Researcher: The target is a TfoX N-terminal domain-containing protein from unclassified Chloroflexota.

Target sequence: MPYNLNLAQRIREILGVRSGLIEKKMFGGVGFLINGNMSCGVLGNDLIVRVGPDRNVSALSQAFAMPFLAPGGKPMAGWVLVALEGLQNDQDLQRWVEQGNEYAQSLPEKK

Starting nanobody, numbered sequentially: QVQLQESGGGLVQPGGSLRLSCAASGTISSLSAAGWYRQAPGKERELVASILNSGETYYAESVEGRFTISRDNVKNTLYLQMNSLKPEDTAMYYCRDVRRNSWGQGTQVTVSS

The predicted pose of the binder on its target:
């Protein structure tokens, strides 16, 4: 399987129906976009979350959080991976998903 | 479960070098994604360097070019080579196995003239 379908479904249930929400397949995963800005997604078994540059350091210090690296190994400031092992509790998943949603909503709309 | 033990800290002059080690033991045979973190007095713990299962590495901007993370999967040991040390690097250094959310007890690094 290219990515964890159950995790993606749990994210859909948290996000629900809302204006500007688009789900987009990507190589190796799926992304959830708010007004054209990526909020979060699934890569393999892990959650990717766009927390934004101001929250990057604090997010990386949290349990189960890992750096997200661009192709070529460069860190992408404002993006973190969260290991599935830390997402067993729905409240933990919800907290991460809401951070990504909040950040994406703070950005200018994109097409 | 995994137990982590850091070693290699100490007192060093500015410009000096130290090599930290983190030995993993317990009922498992390998570390997951792993990293080194540090906490100076009065500051939040921060990620210094990490190495993913893929072998790709990450470094905080403040240490890039001076620190090198590596791992020995046969010995289940994580290393941090610290060169060109500065007083600002003074902190307790911790290793972490990310997917198990396991921490070591830490090793003190003090950079002082």
């Amino acid at each position: 399987m290219p990515y964890n379908l159950n995790l993606a479904q749990r994210i859909r249930e948290i996000l629900g129906v809302r204006s500007g929400l688009i789900e987009k397949k990507m190589f190796g995963g799926v992304g959830f976009l708010i007004n054209g800005n990526m909020s979060c997604g699934v890569l393999g078994n892990d959650l990717i979350v766009r927390v934004g540059p101001d929250r990057n350091v604090s997010a990386l210090s949290q349990a189960f959080a890992m750096p997200f690296l661009a192709p070529g190994g460069k860190p992408m400031a404002g993006w973190v991976l969260v290991a599935l092992e830390g997402l067993q509790n729905d409240q933990d998943l919800q907290r991460w998903v809401e951070q990504g949603n909040e950040y994406a909503q703070s950005l200018p709309e994109k097409k | 479960q995994v137990q982590l033990q850091e070693s290699g800290g100490g007192l060093v002059q500015p410009g000096g070098s130290l090599r930290l080690s983190c030995a993993a033991s317990g009922t498992i045979s390998s570390l997951s994604a792993a990293g080194w973190y540090r906490q100076a007095p009065g500051k939040e713990r921060e990620l210094v360097a990490s190495i993913l299962n893929s072998g790709e590495t990450y470094y905080a901007e403040s240490v890039e070019g001076r620190f090198t993370i590596s791992r020995d999967n046969v010995k289940n040991t994580l290393y941090l080579q610290m060169n060109s040390l500065k007083p600002e690097d003074t902190a307790m250094y911790y290793c972490r196995d990310v997917r198990r959310n396991s921490w070591g007890q830490g090793t003190q690094v003090t950079v002082s003239s």

Modeller: All structures and binding effects here are computed predictions, not measurements.

Researcher: The first design combines S54N in CDR2, away from the interface, with V98F in CDR3, where valine touches target F64 and M66. Does this reduce binding?

Modeller: No, predicted binding increases, making this the current lead. F98 lies against target M66 and P67, which plausibly suit a larger nonpolar ring. Some contacts elsewhere fade, but framework Y37, E44 and R45 now reach target L60, V57 and S61, respectively. Neither substitution is tested alone.

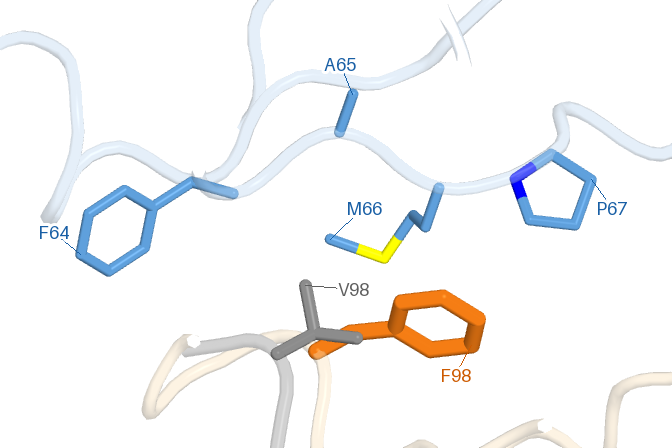
V98F beside target F64, M66 and P67, with the old side chain gray, the new orange and target residues blue. Throughout, dashed lines are the polar contacts of just the one model drawn; the text goes by what most predictions agree on, which may be fewer bonds.

Researcher: Binder S50 grazes target P67, while N101 touches target A63 and F64, hydrogen-bonding to F64's backbone. Would S50D with N101L hurt the grip?

Modeller: Yes, predicted binding weakens greatly. L101 touches target F64 and M66, but its side chain cannot hydrogen-bond, which may matter. D50 makes only glancing contacts, the binder shifts, and Y37 and R45 lose their hydrogen bonds.

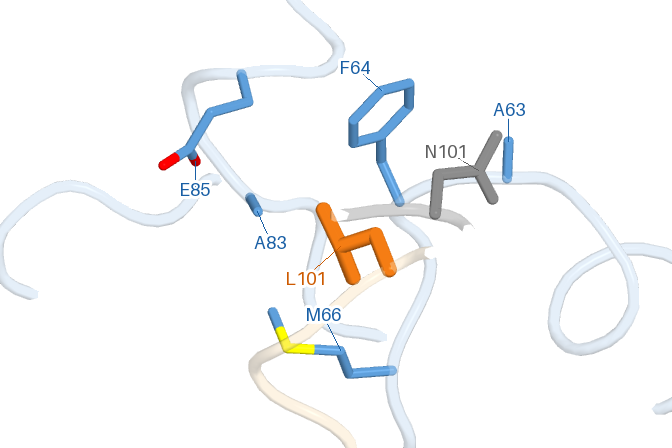
N101L near target A63, F64 and M66.

Researcher: Consider L52D, Y58M, R96K and R100M. L52 and R100 skim target L69 and F64, respectively; Y58 touches target P67, L69 and P75; R96 hydrogen-bonds to the target backbone at L60, Q62 and A65. Does binding rise, fall or hold?

Modeller: It falls in the prediction. The other positions keep their contacts, but K96 bonds only to target Q62. Lysine probably cannot span several backbone oxygens as arginine's branched tip does.

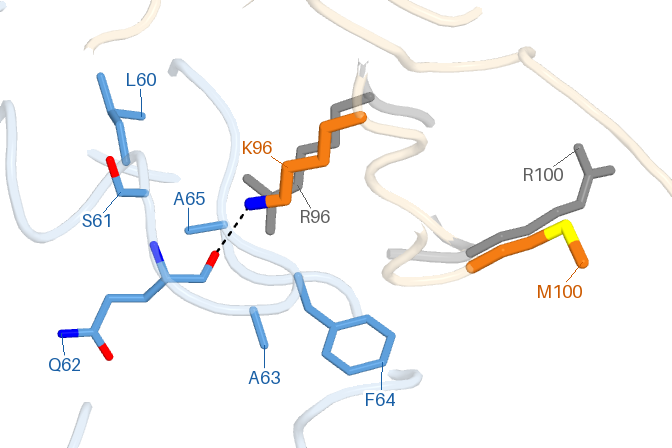
R96K and R100M near target L60, Q62, F64 and A65.

Researcher: Are F98I, R99Y, R100Y and N101S likely to make the binder stickier? R99 forms a salt bridge with target D46 and touches M66; its neighbours cover target A63, F64, M66 and P67.

Modeller: No, it is predicted to be far less sticky, with no reliable placement on the target. Losing both the ring and the salt bridge could explain that.

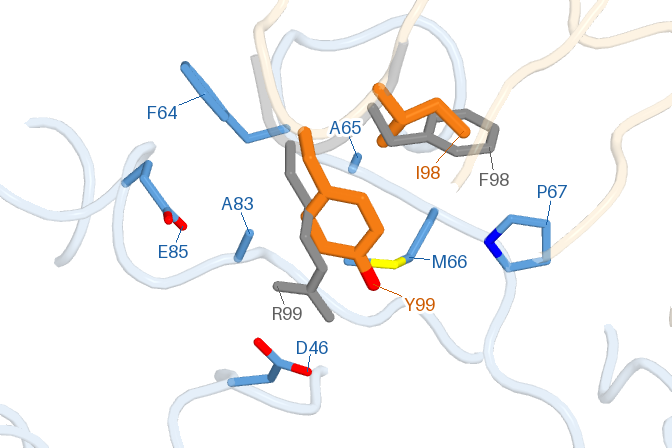
R99Y and F98I near target D46, M66 and P67.

Researcher: Do R96H, F98L and R99K reduce binding? The old residues grip the target's backbone, its M66–P67 patch and D46, respectively.

Modeller: Yes, predicted binding drops sharply, and the placement is uncertain. Similar chemistry may not replace the original reach and shape.

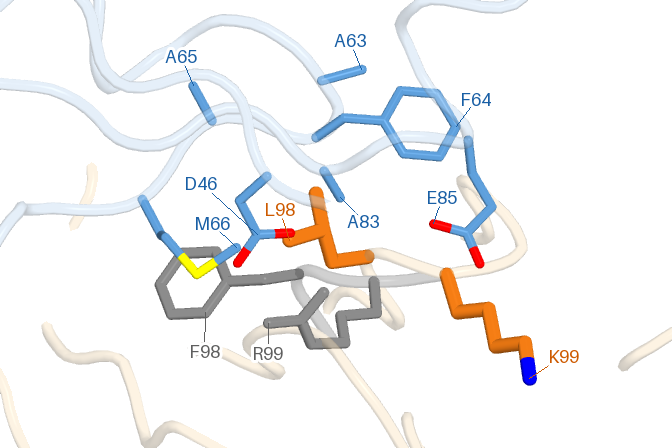
F98L and R99K near target D46, A65 and M66.

Researcher: Would S30R with N101D hurt the grip? S30 in CDR1 has no lasting contact; N101 touches target A63 and bonds to F64's backbone.

Modeller: No, predicted binding improves, and this becomes the current lead. D101 keeps those contacts, plausibly because aspartate is a similarly shaped hydrogen-bond acceptor. R30 stays off the target, so contacts don't explain the gain.

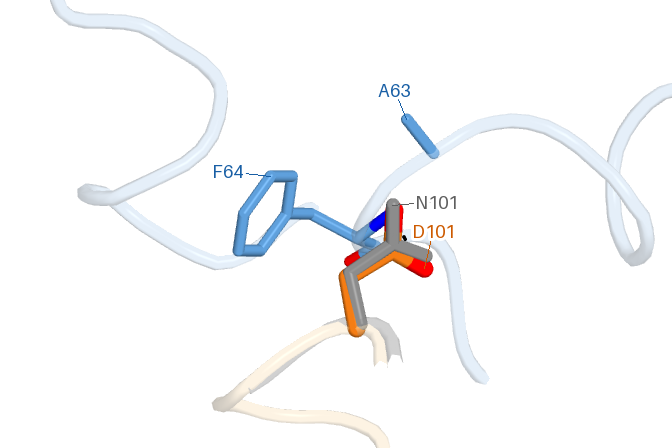
N101D beside target A63 and F64.

Researcher: Consider E56Q, R99M and R100L. E56 brushes target L69, G72 and G73, R99 pairs with target D46, and R100 skims target F64. Is binding raised, lowered or preserved?

Modeller: Greatly lowered, in the prediction, with no dependable binding position. Methionine cannot form the salt bridge, one possible cause.

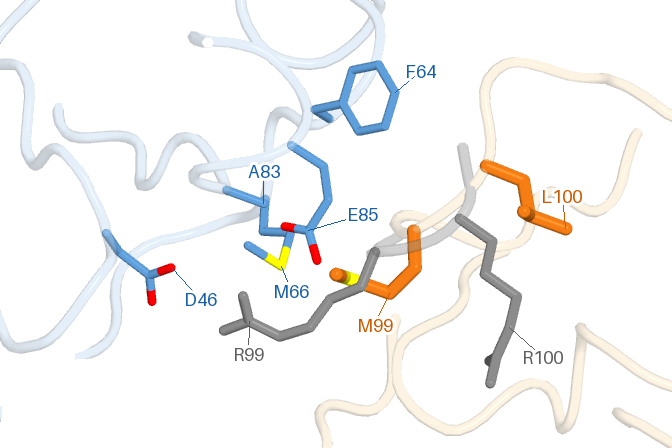
R99M and R100L near target D46, F64 and M66.

Researcher: L52 now rests on target L69, and F98 on target M66 and P67. Are L52I and F98W likely to add stickiness?

Modeller: No, expect much less. W98 keeps its partners, but I52 loosens from L69, and contacts with target V57, S61 and A65 disappear. Tryptophan's bulk or isoleucine's branching may unsettle the fit.

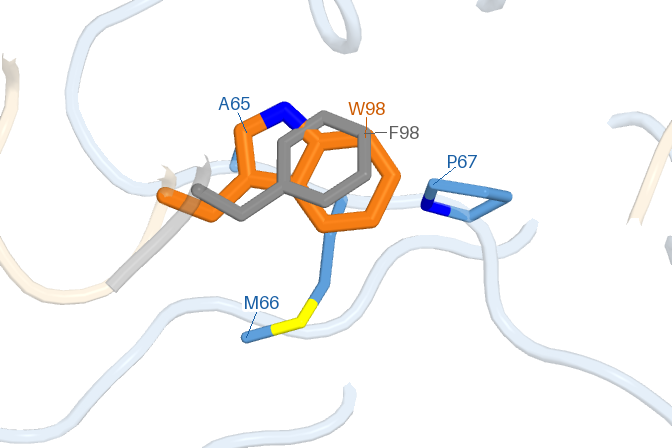
F98W beside target M66 and P67.

Researcher: Do I28N and E56G reduce binding? I28 in CDR1 is off the interface, and E56 brushes the target's L69–G73 loop.

Modeller: No, predicted binding holds, and the current lead stays. G56 still grazes target L69, though binder Y58 loses it. The glutamate appears dispensable.

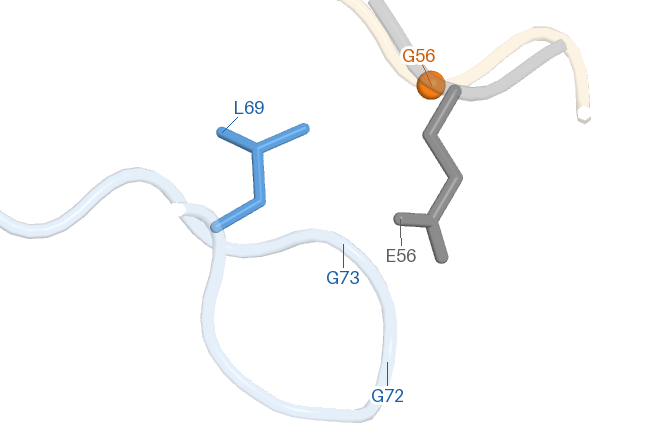
E56G near target L69, G72 and G73.

Researcher: Would S50V, T57L, R99Y and D101S hurt the grip? S50 and T57 graze target P67 and L69, respectively; R99 holds target D46, and D101 holds A63 and F64.

Modeller: Yes, the predicted weakening is large. V50 settles against target P67, and Y99 against M66 and A83, but the salt bridge goes, S101 disengages and framework contacts are lost. Added nonpolar contact apparently cannot compensate.

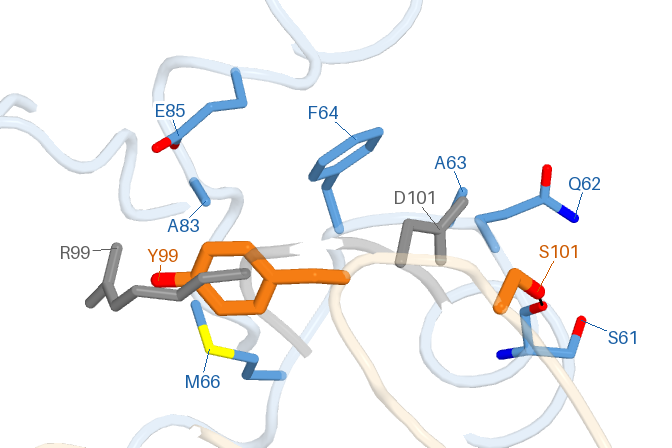
R99Y and D101S near target A63, F64, M66 and A83.

Researcher: Consider I28N, off the interface, with R100K, where arginine skims target F64. Does binding rise, fall or hold?

Modeller: It is predicted to hold, leaving the current lead unchanged. K100 keeps the light contact and the positive charge, which may be enough.

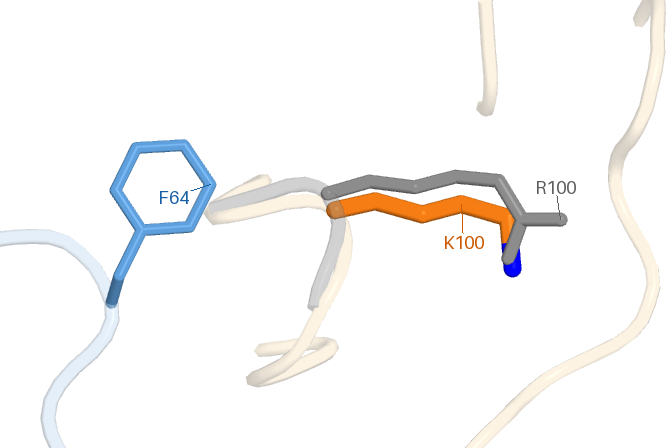
R100K beside target F64.

Researcher: Are E56K, R100Y and D101S likely to make it stickier? E56 brushes the target's L69 loop, R100 skims target F64, and D101 bonds to F64's backbone.

Modeller: No, far less sticky by prediction, and no trustworthy complex emerges. Serine may be too short for that bond, though any substitution here could contribute.

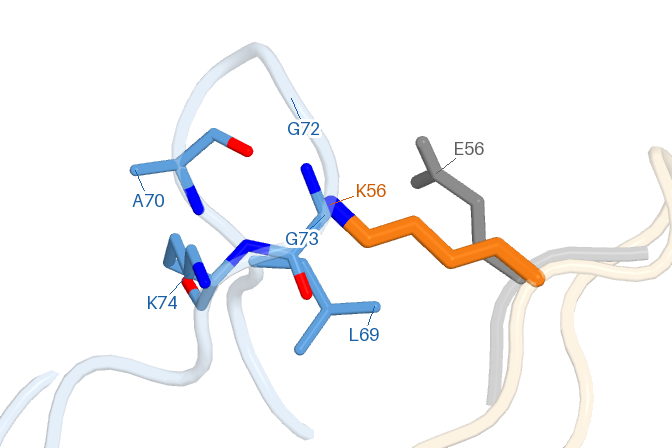
E56K laid onto the earlier design's pose, near target L69, G72, G73 and K74.

Researcher: Do S50N, R96Q, R100L and D101S reduce binding? S50 and R100 lightly touch target P67 and F64, respectively, while R96 and D101 bond to the target's backbone.

Modeller: Yes, predicted binding falls steeply, with the placement unresolved. Replacing both of those backbone partners is a plausible cause.

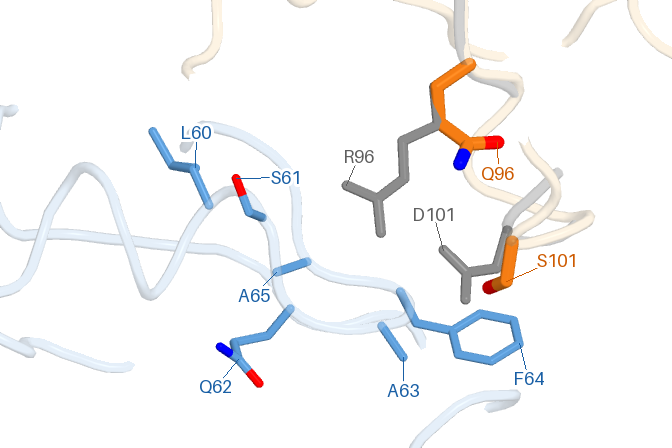
R96Q and D101S laid onto the earlier design's pose, near target L60, Q62, F64 and A65.

Researcher: Would N53E, E56G and T57I hurt the grip? N53 has no lasting contact; E56 and T57 brush the target's L69 loop.

Modeller: No, predicted binding improves, and all three join the current lead. G56 and I57 only graze that loop, E53 stays clear, and binder Y58 loses target L69. Contacts offer no explanation, though E56G's earlier neutral showing points toward its companions.

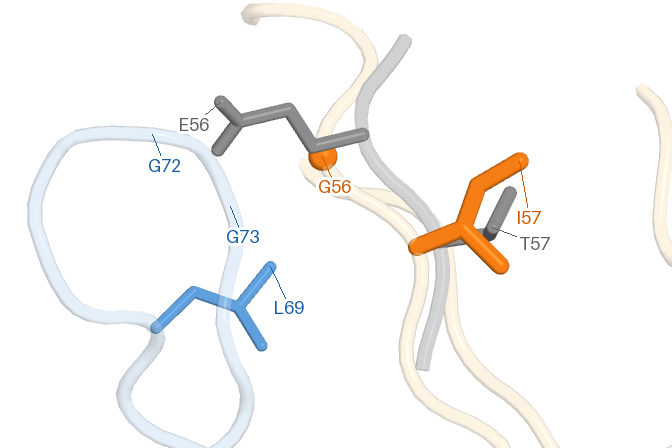
E56G and T57I near target L69, G72 and G73.

Researcher: Consider I28N, S29A and S32T, all off the interface in CDR1, with Y58D, where tyrosine touches target P67 and P75. Is binding raised, lowered or preserved?

Modeller: Raised, in the prediction, making this the current lead. D58 retains only P75, and CDR1 still makes no lasting contact. The tyrosine ring seems unnecessary, but the source of the gain is unclear.

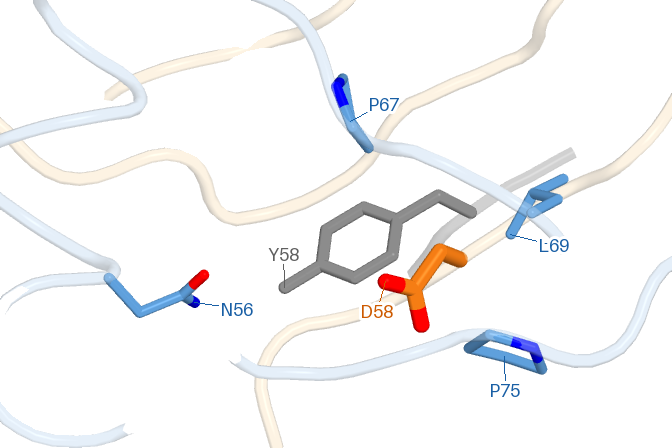
Y58D near target N56, P67, L69 and P75.

Researcher: L52 now lies against target P67 and L69, and R100 skims target F64. Are L52F and R100W likely to add stickiness?

Modeller: No, expect far less, although both keep the same contacts. Extra bulk or the lost charge may be responsible.

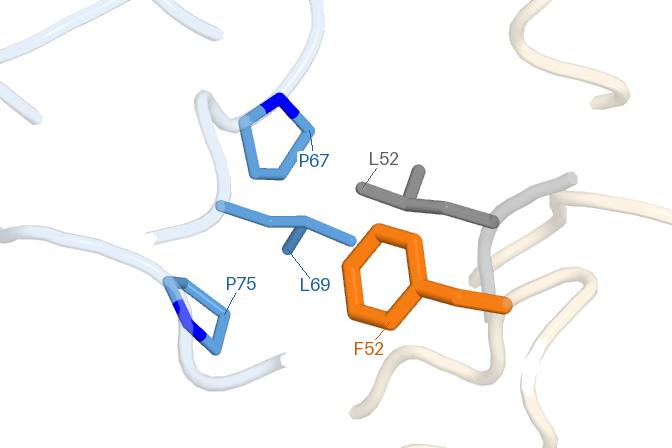
L52F beside target P67, L69 and P75.

Researcher: Which design is best overall?

Modeller: The current lead, predicted to bind far better than the start, with a confidently modelled interface. It carries I28N, S29A, S30R, S32T, N53E, S54N, E56G, T57I, Y58D, V98F and N101D.

Final sequence: QVQLQESGGGLVQPGGSLRLSCAASGTNARLTAAGWYRQAPGKERELVASILENGGIDYAESVEGRFTISRDNVKNTLYLQMNSLKPEDTAMYYCRDFRRDSWGQGTQVTVSS

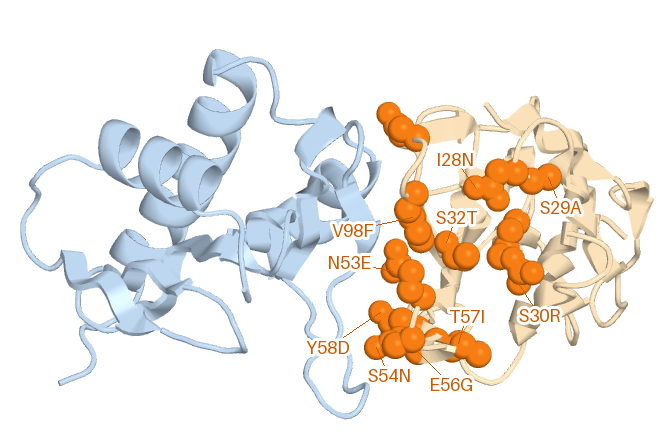
The final complex, with the target pale blue, the binder pale orange and changed side chains as orange spheres.

Researcher: What does this target want from a binder?

Modeller: The predictions favor a CDR3 with arginine at 96 for the target backbone at L60, Q62 and A65, phenylalanine at 98 for M66 and P67, and arginine at 99 for D46. Position 101 suits aspartate or asparagine, hydrogen-bonding to target F64's backbone. Binder L47 and L52 provide nonpolar cover for target P67 and L69, while framework Y37, E44 and R45 hold the target's V57–S61 helix. Binder position 58 touches target P75 without needing a ring, and CDR1 tolerates change.

The predictions disfavor replacing R96, F98, R99 or L52, putting serine or leucine at 101, and removing the positive charge at 100. These substitutions always come in combinations, so each individual preference remains an inference.